Student: The target is a DUF222 domain-containing protein from Corynebacterium.

Target sequence: MNTLNSSPFSPLFATRPAATPAVHDLDGFNTAPADQLTTLLTFMTACQELARTIVVGRPYLRTGDVFTAASRSLRTLPTPLIKGIVDVHRPVDRVPLIEDAASAGTLTEEQVSDLREAALGYAAVQGHLYIADPAVWGSAEAVAMIPETAPDAARPVTEVYGQMLADVEARTVLPPAKAWEITVDHLEESNRLKLVTLLGTGD

Starting minibinder: MTAEEFVAYLNENRSKMSDDELKEEFRDYARENKGGDLEGEEAIDFLIEFAKENGLEPSLFLILYIALLR

The two are predicted to dock like this:
């Protein structure tokens, strides 16, 4: 609005457009105002261009079609935009799972340092931040509703740590194109899990 | 508490909070900064505007969004 505040009757700002409709299923996703859904998806995926592409593809007949659209949108992004998505992630040694374990004494300072050094080595070799498998490692940064957020829920944190460290090291020695492909695969899975969380499993 | 301080607080403590606790912390912040209780879709609008103004990590944003829906 390029104009000044209106007359006293503009307390209608207290009746301004209805609050953003909650998006929690496919019907809500398909009917939400485009600008509001674009904003929601931009915050979820860290990429406005990806969000716009998903919104343009509405309506979707099934939640699986949304996942497919998100996957295709991600894979067609210019590499610099995908790198921008990667860059908003926390380094793997600073994700809540690891920081909480270190604070609780379940992981030692040396173990956290070893993971940090491995991740830095990966980035130096492969040219981008290491992105953990969101379906297995359960980073809160990747998926809000990861059931293994508590070490006691499914796996000891020391086991998750060991597998994560080994995976960092294994990916460091891959050909760069393969390491990048795995990184994009993990971003894709992260987006799918976020969309499952948003939309539910039922159509 | 400033918005910047609140974001830092959430980032530092989110893994130690249940969804209900995170929701209540956000609702308490919103109440203090908007002068009233925010419920349902109004809380969602506040979250979206907060994220626009202050930035939120994608996972933190989604956690809050889902918690406020419940």

Tutor: All structures and binding changes here are computed predictions, not measurements.

Student: Does swapping the binder's aspartate 45 to leucine, alanine 51 to phenylalanine, serine 59 to aspartate and phenylalanine 61 to tryptophan help or hurt?

Tutor: It hurts predicted binding badly. Originally, Asp45 hydrogen-bonds to target Thr20, Ser59 to target Ala140, and Ala51 and Phe61 meet target Phe43. The variant has no reliable pose, so the cause is unclear. The start remains our reference.

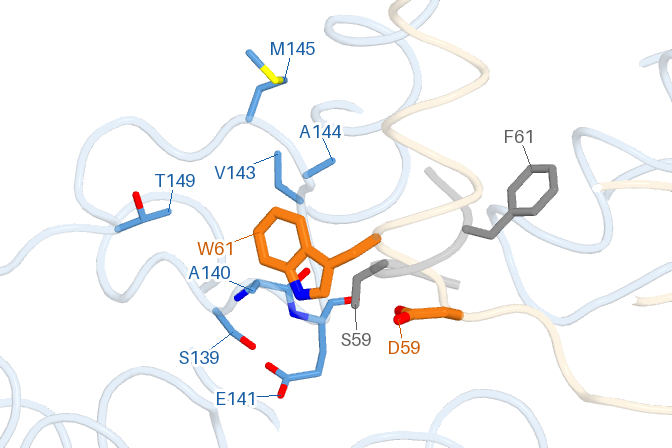
Phenylalanine 61 to tryptophan and serine 59 to aspartate, overlaid on the earlier pose near target Ala140 and Glu141, with old side chains gray, new ones orange and target residues blue. Throughout, dashed lines are the polar contacts of just the one model drawn; the description keeps to bonds found in a majority of the models.

Student: Does serine 15 to glutamate with leucine 69 to asparagine reduce affinity?

Tutor: Yes, predicted affinity falls sharply, and placement becomes uncertain. Ser15 hydrogen-bonds to target Asp100, which might repel glutamate, but Leu69, against target Ala22, changes too.

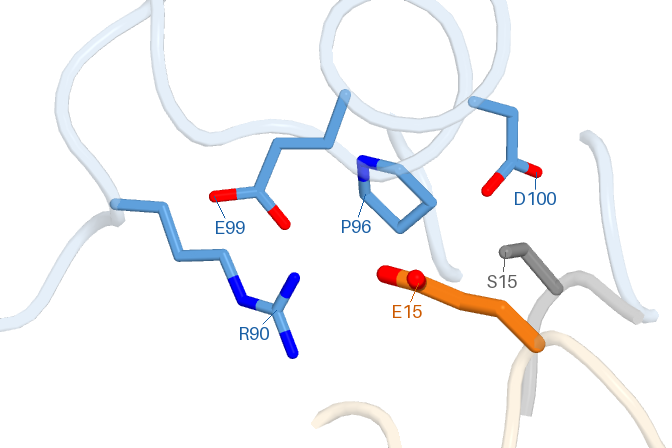
Serine 15 to glutamate, near target Glu99 and Asp100.

Student: What is the net effect of serine 59 to aspartate and leucine 62 to phenylalanine?

Tutor: A large predicted gain, making this the reference. In helix 4, Asp59 trades serine's contacts for a salt bridge to target Lys194. Phe62 keeps leucine's target partners, Met44, Lys194 and Thr197, perhaps filling that space better. The pose shifts, and neither swap earns sole credit.

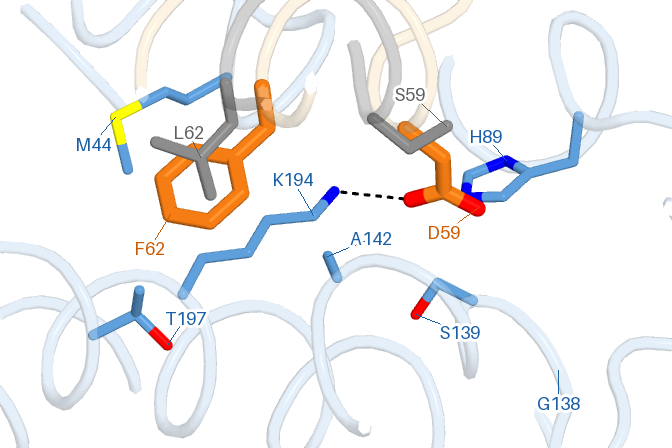
Leucine 62 to phenylalanine and serine 59 to aspartate, near target Met44, Lys194 and Thr197.

Student: Should phenylalanine 62 to asparagine with tyrosine 65 to leucine bind worse than the reference?

Tutor: Yes, far worse in the prediction. Asn62 loses target Met44 and Thr197, while Leu65 loses target Leu198 and the hydrogen bond to Val23's backbone. Smaller side chains probably underfill this largely nonpolar patch.

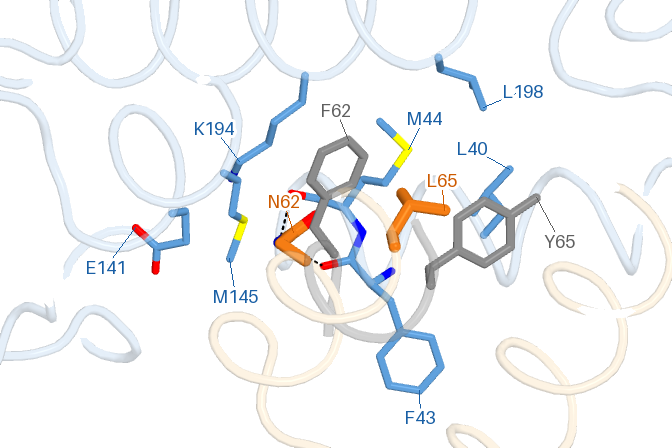
Phenylalanine 62 to asparagine and tyrosine 65 to leucine, near target Leu40, Met44 and Leu198.

Student: Does aspartate 59 to serine with leucine 69 to glutamine help or hurt?

Tutor: It hurts modelled binding greatly. Gln69 adds hydrogen bonds to target Val23 and His24, apparently too little to offset losing the salt bridge to target Lys194.

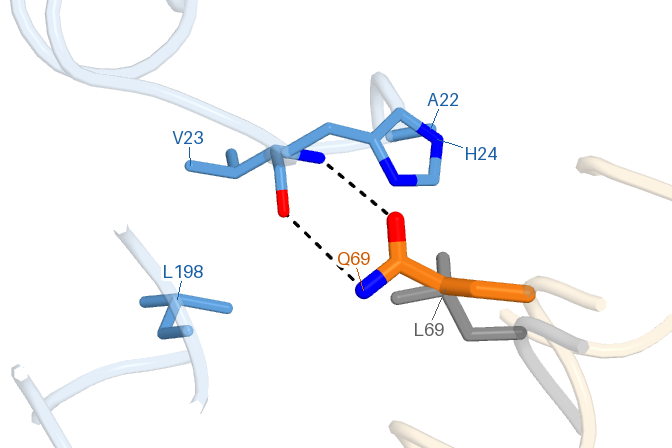
Leucine 69 to glutamine, near target Val23 and His24.

Student: Do arginine 14 to histidine, serine 15 to lysine, isoleucine 44 to leucine and alanine 51 to tryptophan reduce affinity?

Tutor: Yes, predicted affinity drops steeply. Helix 1 loses Arg14's salt bridge to target Glu141 and Ser15's hydrogen bond to target Asp100. Positions 44 and 51 keep their partners, so the polar losses are the likelier cause.

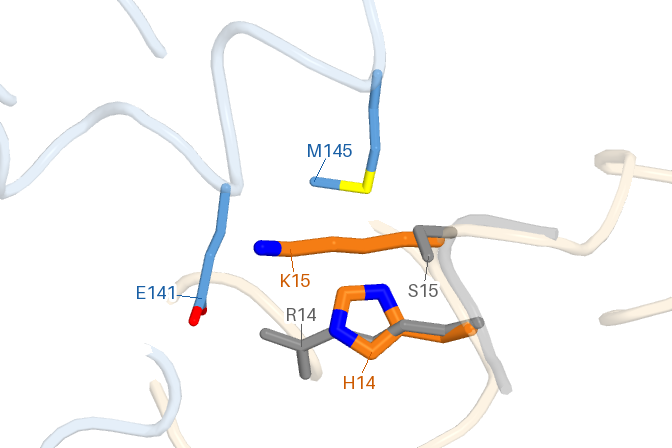
Serine 15 to lysine and arginine 14 to histidine near target Glu141 and Met145, with the old binder overlaid on the new pose.

Student: What is the net effect of arginine 14 to tyrosine and aspartate 45 to arginine?

Tutor: A large predicted loss. Tyr14 rests against target Arg90 and Pro96 but cannot form the salt bridge to Glu141. In helix 3, Arg45 gives up aspartate's hydrogen bonds to target Thr20, whose loop probably prefers a short acceptor.

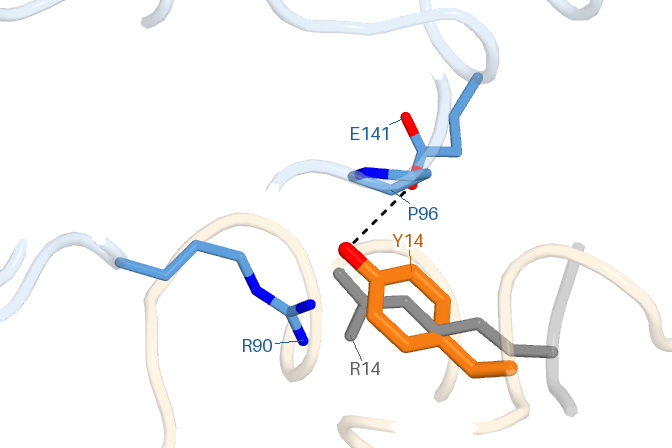
Arginine 14 to tyrosine, near target Arg90, Pro96 and Glu141.

Student: Should serine 18 to threonine, isoleucine 44 to leucine, isoleucine 63 to arginine and leucine 69 to asparagine weaken binding?

Tutor: No, this variant is predicted to bind better and becomes the reference. Leu44's backbone hydrogen-bonds to target Thr20, while Arg63 and Asn69 bond to the target backbone at Gly138 and Val23. Thr18 makes no lasting contact. Satisfying exposed loop groups plausibly helps, though no swap is isolated.

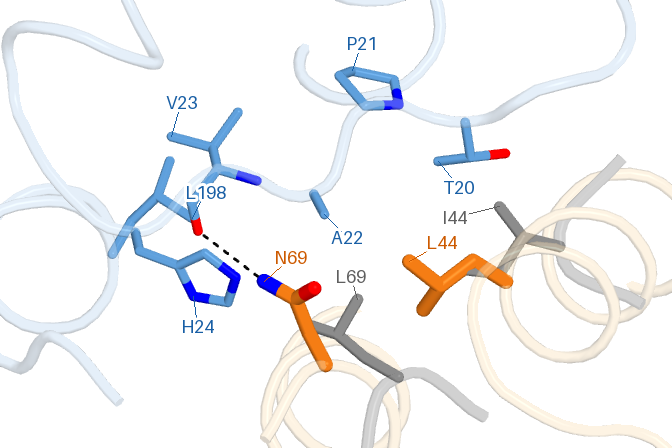
Leucine 69 to asparagine and isoleucine 44 to leucine, near target Thr20, Ala22 and Val23.

Student: Does lysine 16 to glutamine with aspartate 59 to proline help or hurt?

Tutor: It hurts predicted binding severely. Salt bridges to target Asp100 and Lys194 both disappear, and the binder shifts. Proline may also disturb helix 4.

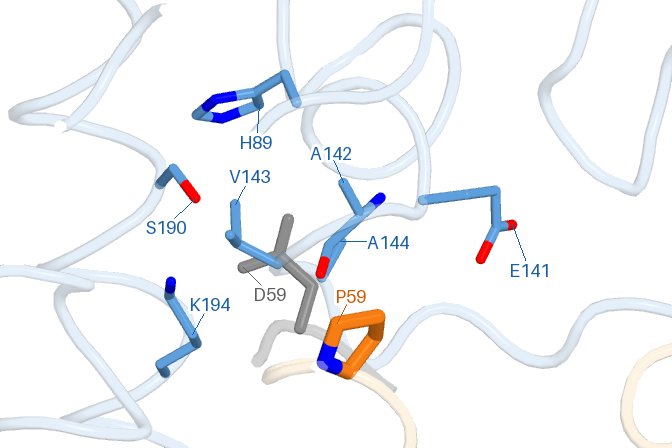
Aspartate 59 to proline, near target Glu141 and Lys194.

Student: Does leucine 44 to tryptophan with tyrosine 65 to phenylalanine reduce affinity?

Tutor: No, predicted affinity holds about steady, and the reference stays. Lacking a hydroxyl, Phe65 loses the hydrogen bonds to target Pro21 and Val23 but still touches Leu40 and Leu198. Trp44 reaches target Thr39 and Leu40, possibly compensating.

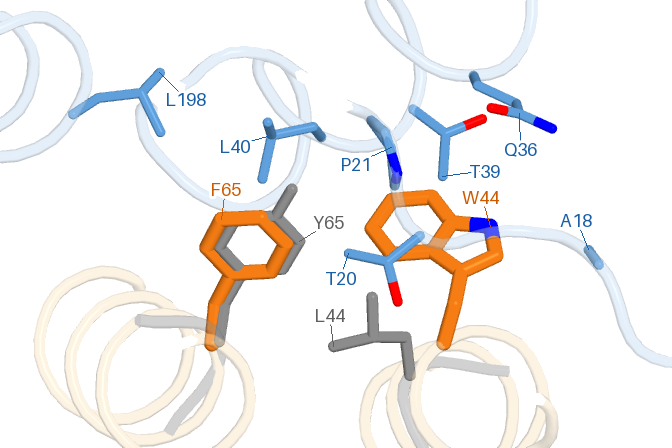
Leucine 44 to tryptophan and tyrosine 65 to phenylalanine near target Thr20 and Leu40, with the old binder overlaid on the new pose.

Student: What is the net effect of lysine 16 to isoleucine, proline 58 to valine, tyrosine 65 to phenylalanine and isoleucine 66 to threonine?

Tutor: A large predicted loss, with no dependable pose to explain it. At stake are Lys16's salt bridge, Pro58's fit against target Val88 and His89, Tyr65's hydrogen bonds and Ile66's packing against target Thr197 and Leu198.

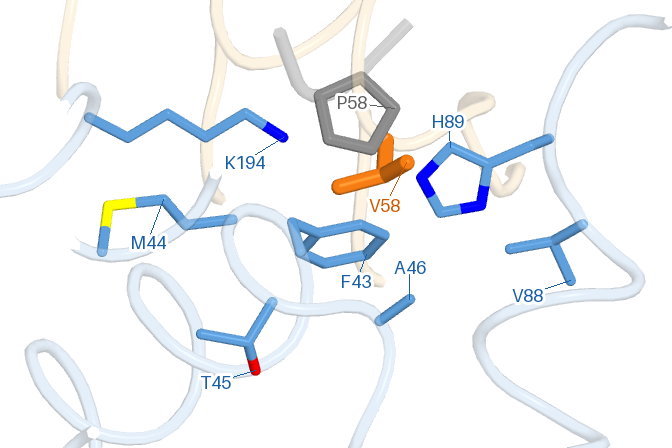
Proline 58 to valine, near target Val88 and His89.

Student: Should asparagine 11 to alanine with phenylalanine 61 to leucine bind worse?

Tutor: Yes, the prediction is far worse, and the binder cannot be placed reliably. In the reference, Asn11 touches target Arg90, and Phe61 covers target Leu40, Phe43 and Met44. Leucine may be too small there, though this trial cannot separate the swaps.

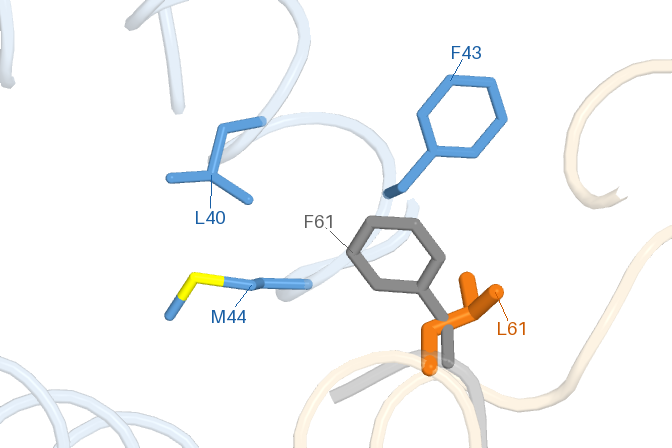
Phenylalanine 61 to leucine, overlaid on the earlier pose near target Leu40, Phe43 and Met44.

Student: Does alanine 51 to leucine with isoleucine 66 to methionine help or hurt?

Tutor: It hurts computed binding greatly. Leu51 still meets target Phe43, and Met66 target Thr197 and Leu198, so their contacts don't explain it. The shifted pose may reflect a poorer fit for longer side chains.

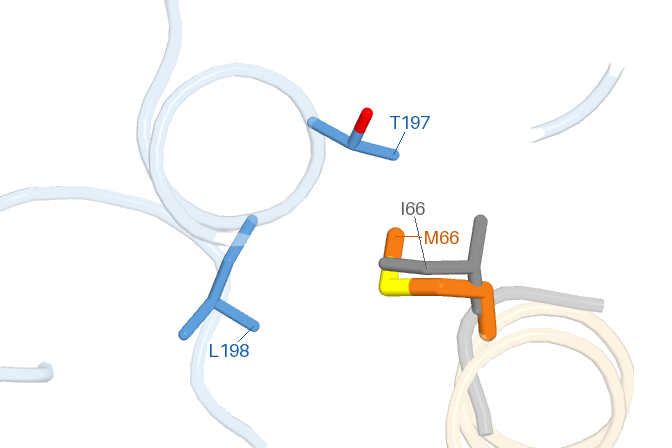
Isoleucine 66 to methionine, near target Thr197 and Leu198.

Student: Does aspartate 59 to serine with asparagine 69 to leucine reduce affinity?

Tutor: Yes, predicted affinity falls sharply. The salt bridge to target Lys194 goes, as does Asn69's hydrogen bond to target Val23. Returning to serine now fares badly beside two different residues at 69, suggesting Asp59 matters.

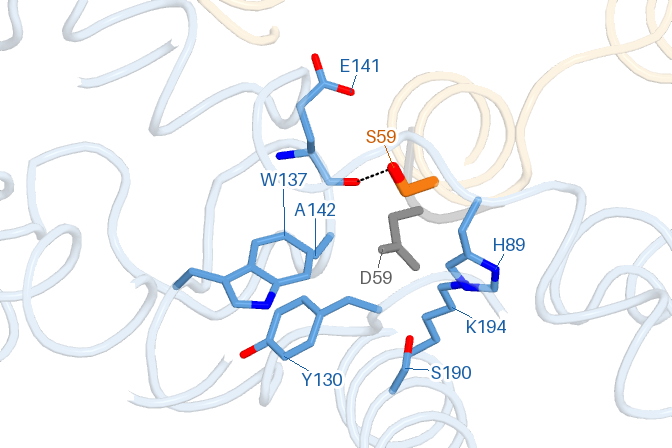
Aspartate 59 to serine, near target Trp137 and Lys194.

Student: What is the net effect of asparagine 11 to glutamate and phenylalanine 62 to glutamate?

Tutor: A predicted loss. Glu11 gains a salt bridge to target Arg90, but Glu62 loses target Met44 and Thr197 and touches Lys194 without pairing charges. Position 62 seems to need nonpolar bulk.

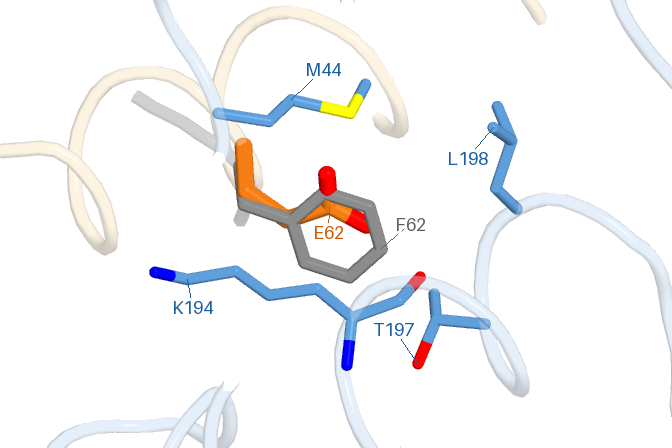
Phenylalanine 62 to glutamate, near target Met44, Lys194 and Thr197.

Student: Should asparagine 11 to glutamine, serine 15 to aspartate, glutamate 41 to asparagine and phenylalanine 62 to leucine weaken binding?

Tutor: Yes, much weaker binding is expected. Asp15 sits near target Asp100, probably repelling it, and Gln11 only grazes target Arg90. Asn41 touches target Ala19, and Leu62 keeps phenylalanine's partners with less bulk.

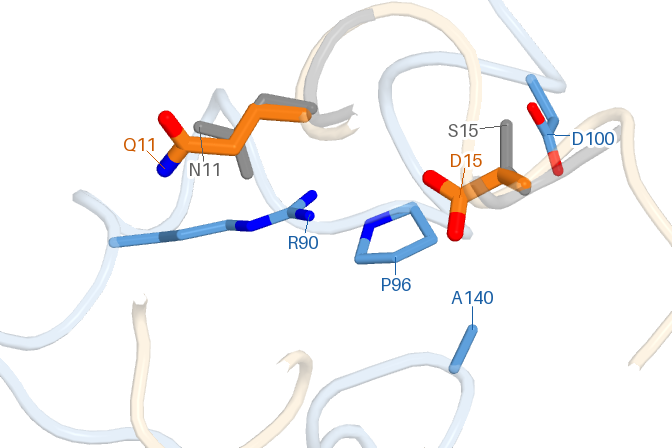
Serine 15 to aspartate and asparagine 11 to glutamine near target Arg90 and Asp100, with the old binder overlaid on the new pose.

Student: Does aspartate 45 to valine with proline 58 to glutamate help or hurt?

Tutor: It hurts predicted binding badly. Glu58 gains a hydrogen bond to target His89 and a salt bridge to Lys194, but Val45 cannot keep aspartate's hydrogen bonds to target Ala19 and Thr20. That loss, or losing proline's packing, may outweigh the gains.

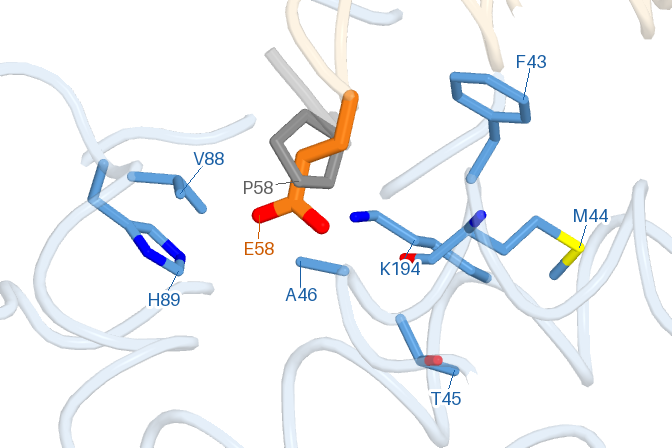
Proline 58 to glutamate, near target His89 and Lys194.

Student: Which design is best overall?

Tutor: The eighth trial's, predicted to bind far better than the start. It carries Thr18, Leu44, Asp59, Phe62, Arg63 and Asn69.

Final sequence: MTAEEFVAYLNENRSKMTDDELKEEFRDYARENKGGDLEGEEALDFLIEFAKENGLEPDLFFRLYIALNR

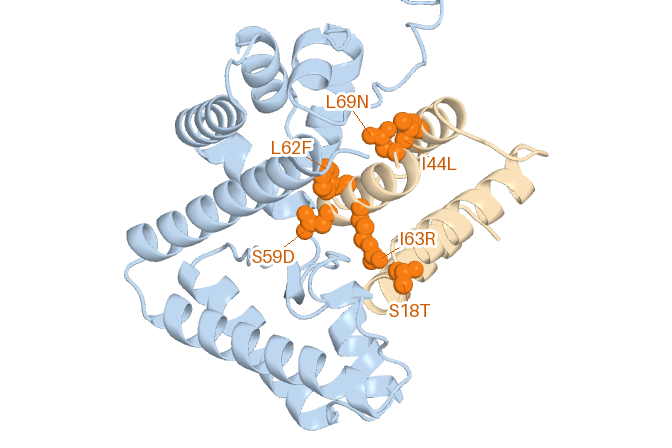
The final complex, with the target pale blue, the binder pale orange and side chains that differ from the start as orange spheres.

Student: What does this target want from a binder?

Tutor: The predictions favor a nonpolar face on helix 4: Pro58, aromatic rings at 61, 62 and 65, and Ile66, covering target Val88, Leu40, Phe43, Met44, Thr197 and Leu198. Around it, they favor complementary charges, Asp59 for target Lys194 and Lys16 for target Asp100, and hydrogen bonds to the target's loops from Arg14, Asp45, Arg63 and Asn69.

Because the swaps come in groups, each preference is an inference. The predictions argue against acids at 15, small or polar residues at 62, extra bulk at 51, and giving up aspartate at 45 or 59.